The target is bacteriophage lambda head decoration protein D: MSKFVETTYTNKKSILKFPDHYVNLTVTVSDAGVTANAEGKKIVPAGTIVGGGFLASESVMAVKKNDAAAEGVLFNDVDVTYGPAPGAAMIHGFVALDKLPEVPTAEAIAALKQITFLK

The starting binder is a nanobody: QWQLVESGGGLVQAGGSLRLSCTASGFTISNRIVGWYRQTAGNEREWVAFITRSGYPLYADSVKGRFTISRDNAKNTVYLQMNSLKPEDTAVYYCATNKRPGHPPGIGELYWGQGTPVTVSS

This is the structural model for those sequences.
């Protein structure tokens, strides 16, 4: 009997329109401004538009930036309950609009030149 | 199998120093953000420090100037040098990194080590 770790992505909120075409960057995700949910967890959800300067410097934490300062789209949920935590920001790829927790602003779309948002 | 193993904890007098190590097996740390959290008695875990992929350190305010994080990718190891230790630094220290980076759609869970206890006595 083989032993499997259940790797089902039960979160059906994958942001990818095309699952084989993306580039992620490992980033430190800030807990700044993140409100705890009913379970007491501080979660930055997948699909959050992030920025703040992390493309230019690894010392800069990724923060929510659904505006002209956008630099990427958070690839997975990140639990920041205990403070900042490592995550992945997609910097190139194809995003399903209906999977995002927020509608991207026109400014964010314009800033994210290597990301295509599709219906 | 992926593991993180912490070592270097112990009992130390206030004002003293300890060096913690976190060694990974089953995967490489060279392209990962790796860091330390700690849990004091009766409290939740709190972030202490991260080291970025290229070696930039990030610190919580409570430890800045006293703790130094570093990495040795050839040894697949991250270090936390803890100087000027205070009794409030008494905690179990946990090393952590991303569980499954780059696999879509992933749960952004952390891999945790087993923890190494640090006691700072006055």
């Amino acid at each position: 009997m083989s032993k499997f770790v259940e790797t089902t992505y039960t979160n059906k909120k994958s942001i990818l329109k095309f699952p084989d075409h993306y580039v992620n960057l490992t980033v430190t995700v800030s807990d700044a401004g993140v409100t705890a949910n009913a379970e007491g967890k501080k979660i930055v959800p997948a699909g959050t538009i992030v920025g703040g300067g992390f493309l230019a410097s690894e010392s800069v934490m990724a923060v929510k930036k659904n505006d002209a300062a956008a630099e990427g789209v958070l690839f997975n949920d990140v639990d920041v309950t205990y403070g900042p935590a490592p995550g992945a920001a997609m910097i190139h790829g194809f995003v399903a609009l209906d999977k995002l927790p927020e509608v991207p602003t026109a400014e964010a779309i314009a800033a994210l030149k290597q990301i295509t948002f599709l219906k | 199998q992926w593991q993180l193993v912490e070592s270097g904890g112990g009992l130390v007098q206030a004002g003293g120093s300890l060096r913690l190590s976190c060694t990974a097996s089953g995967f490489t740390i060279s392209n990962r953000i790796v860091g330390w959290y700690r849990q004091t008695a009766g409290n939740e875990r709190e972030w202490v420090a991260f080291i970025t992929r290229s070696g930039y350190p990030l610190y919580a305010d409570s430890v800045k100037g006293r703790f130094t994080i570093s990495r040795d990718n050839a040894k697949n190891t991250v270090y936390l040098q803890m100087n000027s230790l205070k009794p409030e630094d008494t905690a179990v220290y946990y090393c952590a990194t991303n569980k499954r980076p780059g696999h879509p759609p992933g749960i952004g869970e952390l891999y945790w080590g087993q923890g190494t206890p640090v006691t700072v006595s006055s």

All structures and binding outcomes here are computed, and none is measured.

Mutating the binder's arginine 53 to phenylalanine, in CDR2, puts predicted affinity far behind the start. Arg53 forms a salt bridge with target Glu58, but the mutant cannot be placed reliably, so the cause is unclear.

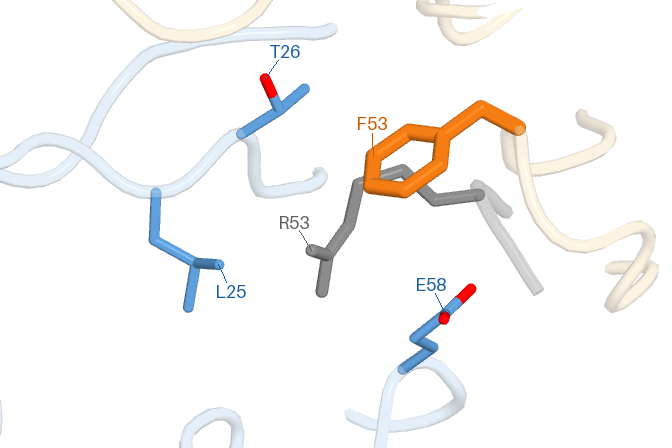
Arginine 53 (gray) to phenylalanine (orange), with target Leu25, Thr26 and Glu58 in blue. Each close-up shows one of several predicted models, with close polar atoms joined by dashes; the text counts only contacts that most of the models share.

Arginine 53 to serine is predicted to perform better than the start and becomes the working design. The salt bridge goes, as does binder Ser54's backbone hydrogen bond to target Glu58, while binder Pro105 gains contact with target Phe75. The bridge seems dispensable, and a small polar residue may fit more easily.

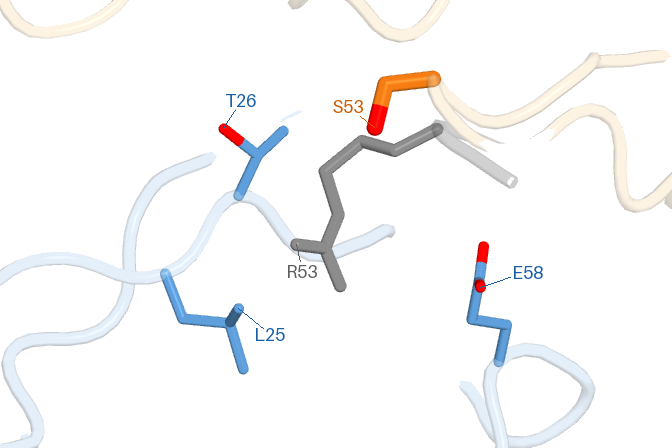
Arginine 53 to serine, with target Leu25, Thr26 and Glu58.

Asparagine 31 to glycine in CDR1, with asparagine 98 to isoleucine in CDR3, produces looser predicted binding. Position 31 still grazes target Thr26 and position 98 still meets target Pro86, but binder Leu110 loses that proline. Neither mutation can be blamed alone.

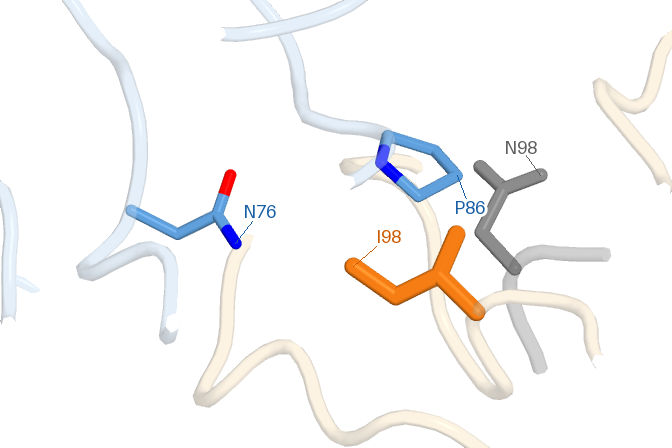
Asparagine 98 to isoleucine, with target Asn76 and Pro86.

With isoleucine 107 to aspartate, in CDR3, computed affinity comes out even, and the working design keeps Ile107. Either side chain only brushes target Asp77, which may explain the indifference.

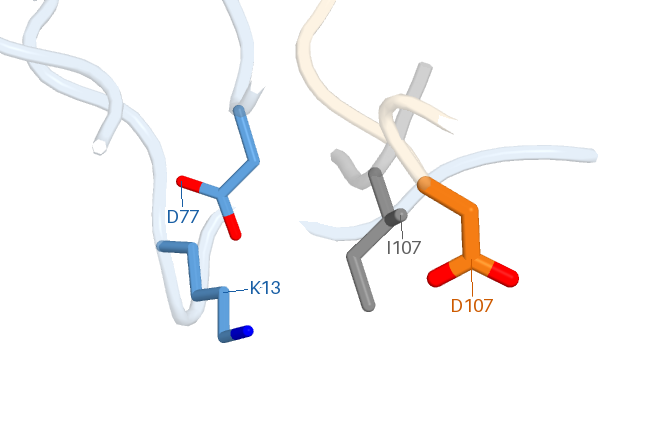
Isoleucine 107 to aspartate, with target Lys13 and Asp77.

Leucine 58 to phenylalanine in CDR2, with glycine 108 to alanine in CDR3, is predicted to perform far worse. Phe58 trades target Thr28 for Met61, while Ala108 preserves the backbone hydrogen bond to target Asp77. Added bulk at either site could be responsible.

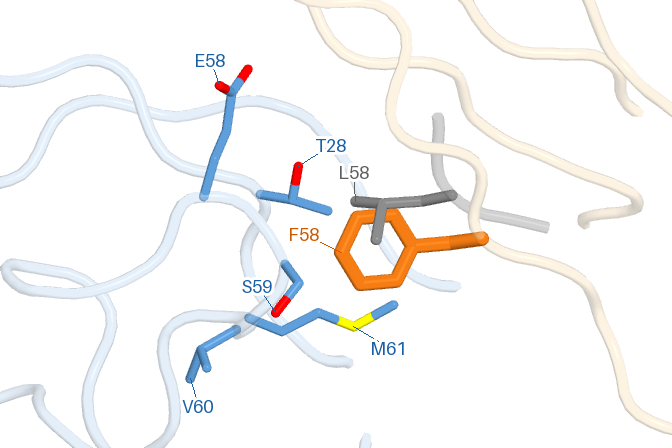
Leucine 58 to phenylalanine, with target Thr28, Ser59 and Met61.

Proline 105 to glutamate with glutamate 109 to threonine, both in CDR3, produces tighter modelled binding, and both are carried forward. Pro105's contacts with target Ser14 and Phe75 disappear, and neither new residue holds a lasting contact. However, binder Asn98 and Gly102 gain hydrogen bonds to target Pro86 and Asn76 respectively, and binder Phe50 reaches target Met61. The pair may let the loop settle more favorably.

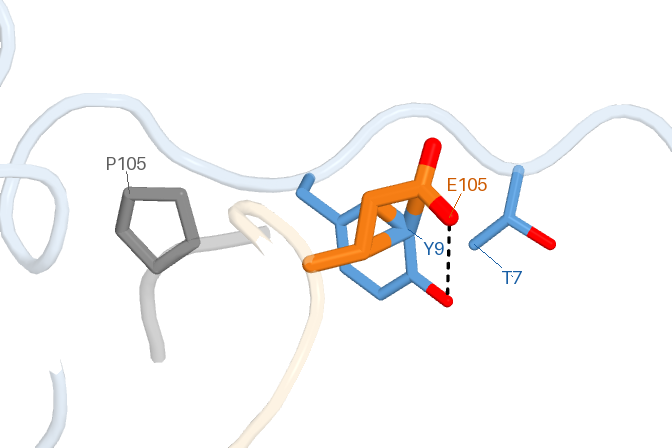
Proline 105 to glutamate, with the old binder laid onto the new pose, near target Thr7 and Tyr9.

Isoleucine 33 to leucine in CDR1, with serine 54 to glycine in CDR2, leaves predicted affinity far behind the working design. Ile33 lies against target Thr26, Val27, Thr28 and Pro86, whereas leucine keeps only Thr28 and Pro86. Gly54 bonds to target Glu58 through its backbone instead of a hydroxyl. Poorer packing is a plausible cause, though the mutations are not separated.

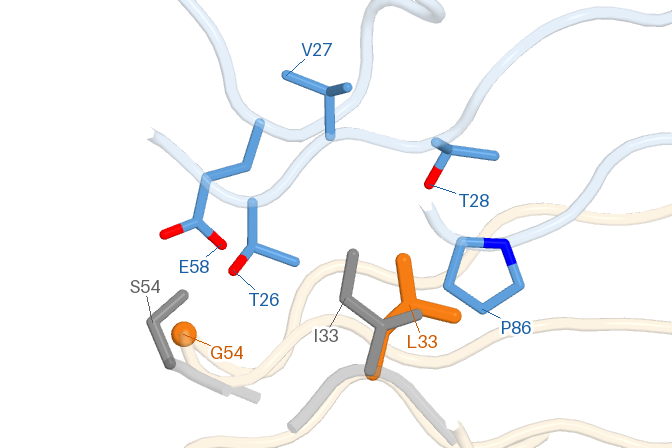
Isoleucine 33 to leucine and serine 54 to glycine, with target Thr26, Val27, Thr28, Glu58 and Pro86.

Isoleucine 33 to valine is expected to perform far worse than the working design. Valine retains target Pro86 but loses the strand from Thr26 to Thr28, suggesting that isoleucine's extra carbon supplies necessary reach.

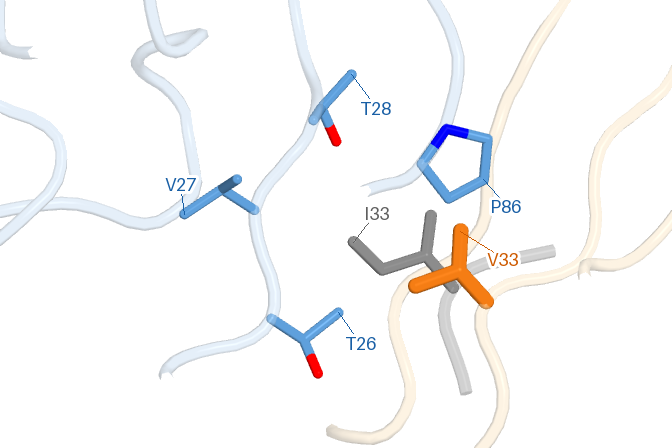
Isoleucine 33 to valine, with target Thr26, Val27, Thr28 and Pro86.

Asparagine 98 to isoleucine with glycine 108 to tyrosine produces much looser predicted binding. Hydrogen bonds to the backbones of target Pro86 and Asp77 give way to packing, Ile98 against Pro86 and Tyr108 against target Asn76 and Ala88. The binder shifts, and its Ile33 loses target Val27 and Thr28. Extra hydrophobic surface apparently cannot replace the bonds that position the loop.

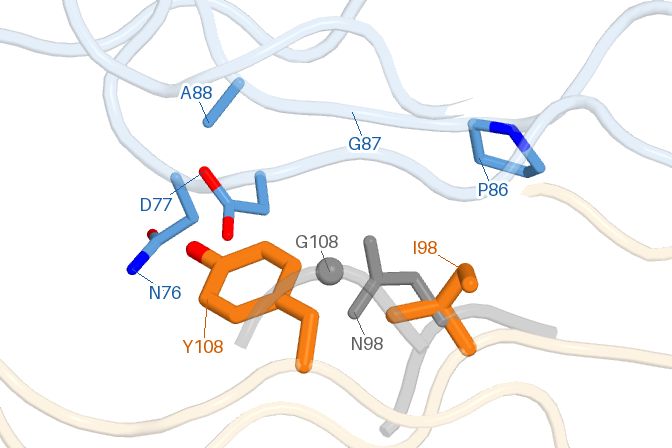
Glycine 108 to tyrosine and asparagine 98 to isoleucine, with target Asn76, Asp77, Pro86 and Ala88.

For phenylalanine 50 to leucine in CDR2, with glutamate 105 to methionine, modelled affinity comes out even, and neither is kept. Leu50 holds target Thr28, Pro84 and Pro86 but gives up Met61 and Ala85, while Met105 finds target Thr10. A smaller hydrophobic residue may suffice at 50, or the effects may cancel.

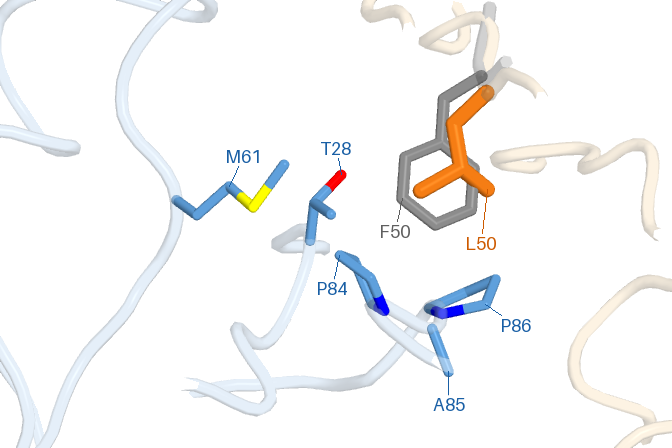
Phenylalanine 50 to leucine, with target Thr28, Met61 and Pro84 to Pro86.

Phenylalanine 50 to tyrosine with glutamate 105 to leucine is predicted to perform far worse. No dependable binding arrangement emerges, so new contacts cannot be read. Tyrosine's hydroxyl might suit Phe50's largely nonpolar surroundings poorly, but Leu105 could also contribute.

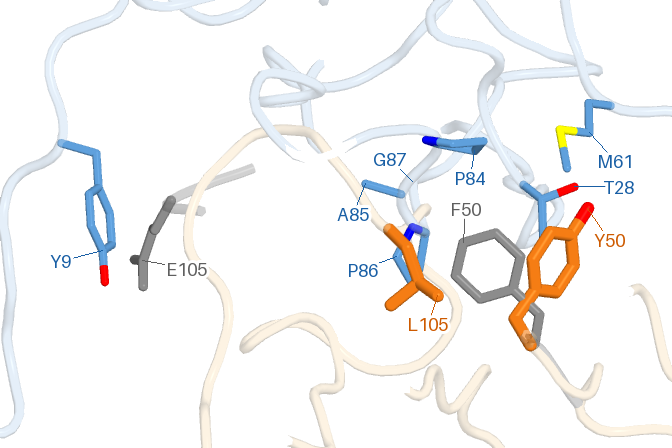
Phenylalanine 50 to tyrosine and glutamate 105 to leucine, laid onto the earlier pose, with target Tyr9, Thr28, Met61 and Pro84 to Gly87.

Proline 104 to serine, in CDR3, produces much looser computed binding. The proline nestles against target Leu16, Tyr22 and Phe75, whereas serine merely skims Phe75 and Asn76. Binder Asn98 and His103 also lose hydrogen bonds to the target, so the ring probably both covers a hydrophobic patch and braces the loop.

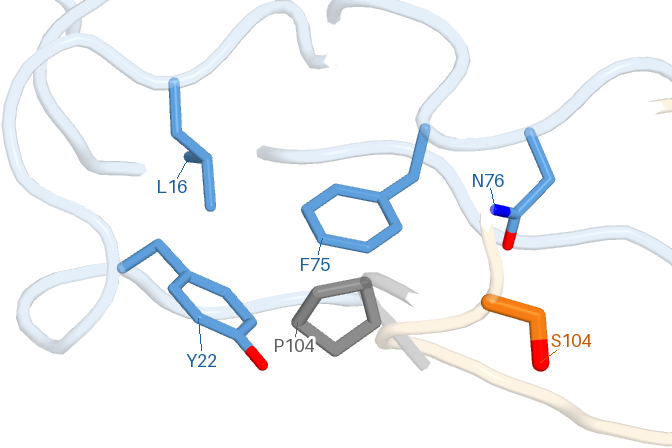
Proline 104 to serine, with target Leu16, Tyr22, Phe75 and Asn76.

With isoleucine 107 to aspartate, now alongside Glu105 and Thr109, predicted affinity comes out ahead, and this mutant becomes the working design. Asp107 only brushes target Asn76 and Asp77, and binder Gly108 loses its backbone bond to Asp77, so the contacts do not explain the gain. The same mutation was neutral earlier, suggesting that its value depends on the surrounding loop.

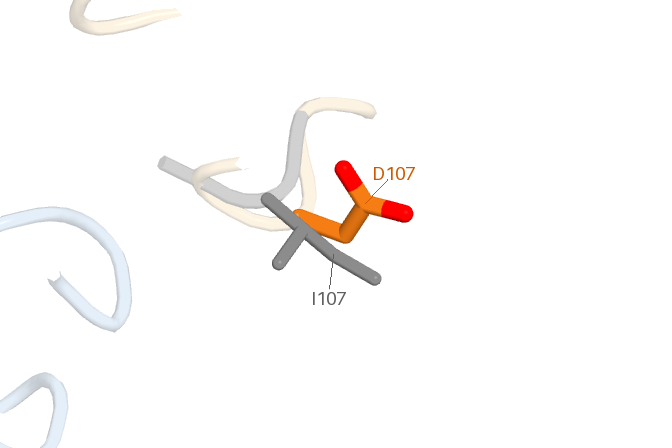
Isoleucine 107 to aspartate, with no target residue close enough to draw.

Leucine 58 to phenylalanine, this time alone, is predicted to perform far worse. Both side chains contact target Ser59 and Met61, but binder Phe50 and Thr52 lose their packing against target Met61 and Glu58 respectively. The larger ring may displace its neighbors.

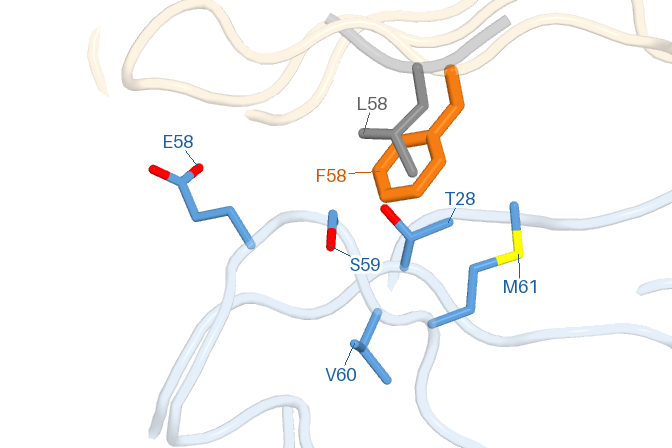
Leucine 58 to phenylalanine, with target Thr28 and Glu58 to Met61.

Isoleucine 33 to methionine produces looser modelled binding. Methionine keeps target Thr26, Thr28 and Pro86 but misses Val27, and binder Phe50 and Leu58 both lose target Met61. A flexible chain seems an imperfect substitute for isoleucine's branched shape.

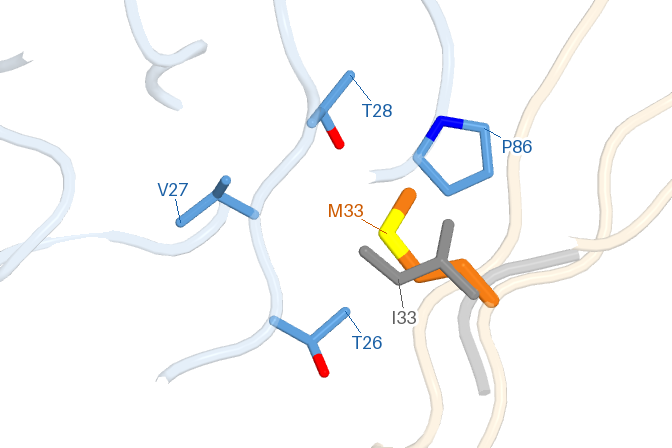
Isoleucine 33 to methionine, with target Thr26, Val27, Thr28 and Pro86.

The best design carries Ser53, Glu105, Asp107 and Thr109, and is predicted to bind far better than the start, with a confidently modelled interface: QWQLVESGGGLVQAGGSLRLSCTASGFTISNRIVGWYRQTAGNEREWVAFITSSGYPLYADSVKGRFTISRDNAKNTVYLQMNSLKPEDTAVYYCATNKRPGHPEGDGTLYWGQGTPVTVSS

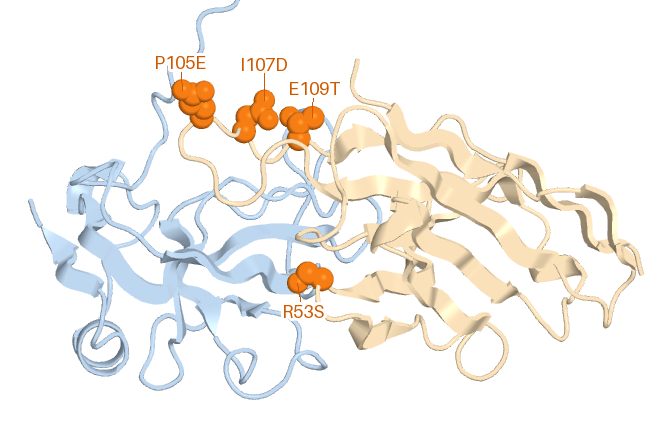
The final complex, with the target pale blue, the binder pale orange and side chains that differ from the start as orange spheres.

The predictions favor a binder with closely fitted hydrophobic side chains over the target strands at Thr26 to Thr28 and Pro84 to Pro86, and over nearby Met61. That means isoleucine at binder position 33, phenylalanine or possibly leucine at 50, and leucine at 58. The binder's framework residues Tyr37, Arg45, Trp47 and Trp112 gather around target Tyr82, although no mutant tests them.

In CDR3, the predictions favor Pro104 against target Leu16, Tyr22 and Phe75, Asn98 bonding to the backbone of target Pro86, and a loop backbone that bonds to target Asn76. The predicted gains come from polar residues with little direct contact: serine at 53, glutamate at 105 paired with threonine at 109, and aspartate at 107 in their company. They argue against reshaping Ile33, replacing Pro104 with serine, or putting phenylalanine at 53 or 58. Tyrosine at 50 or 108 and isoleucine at 98 also look risky, though that evidence comes only from paired mutations.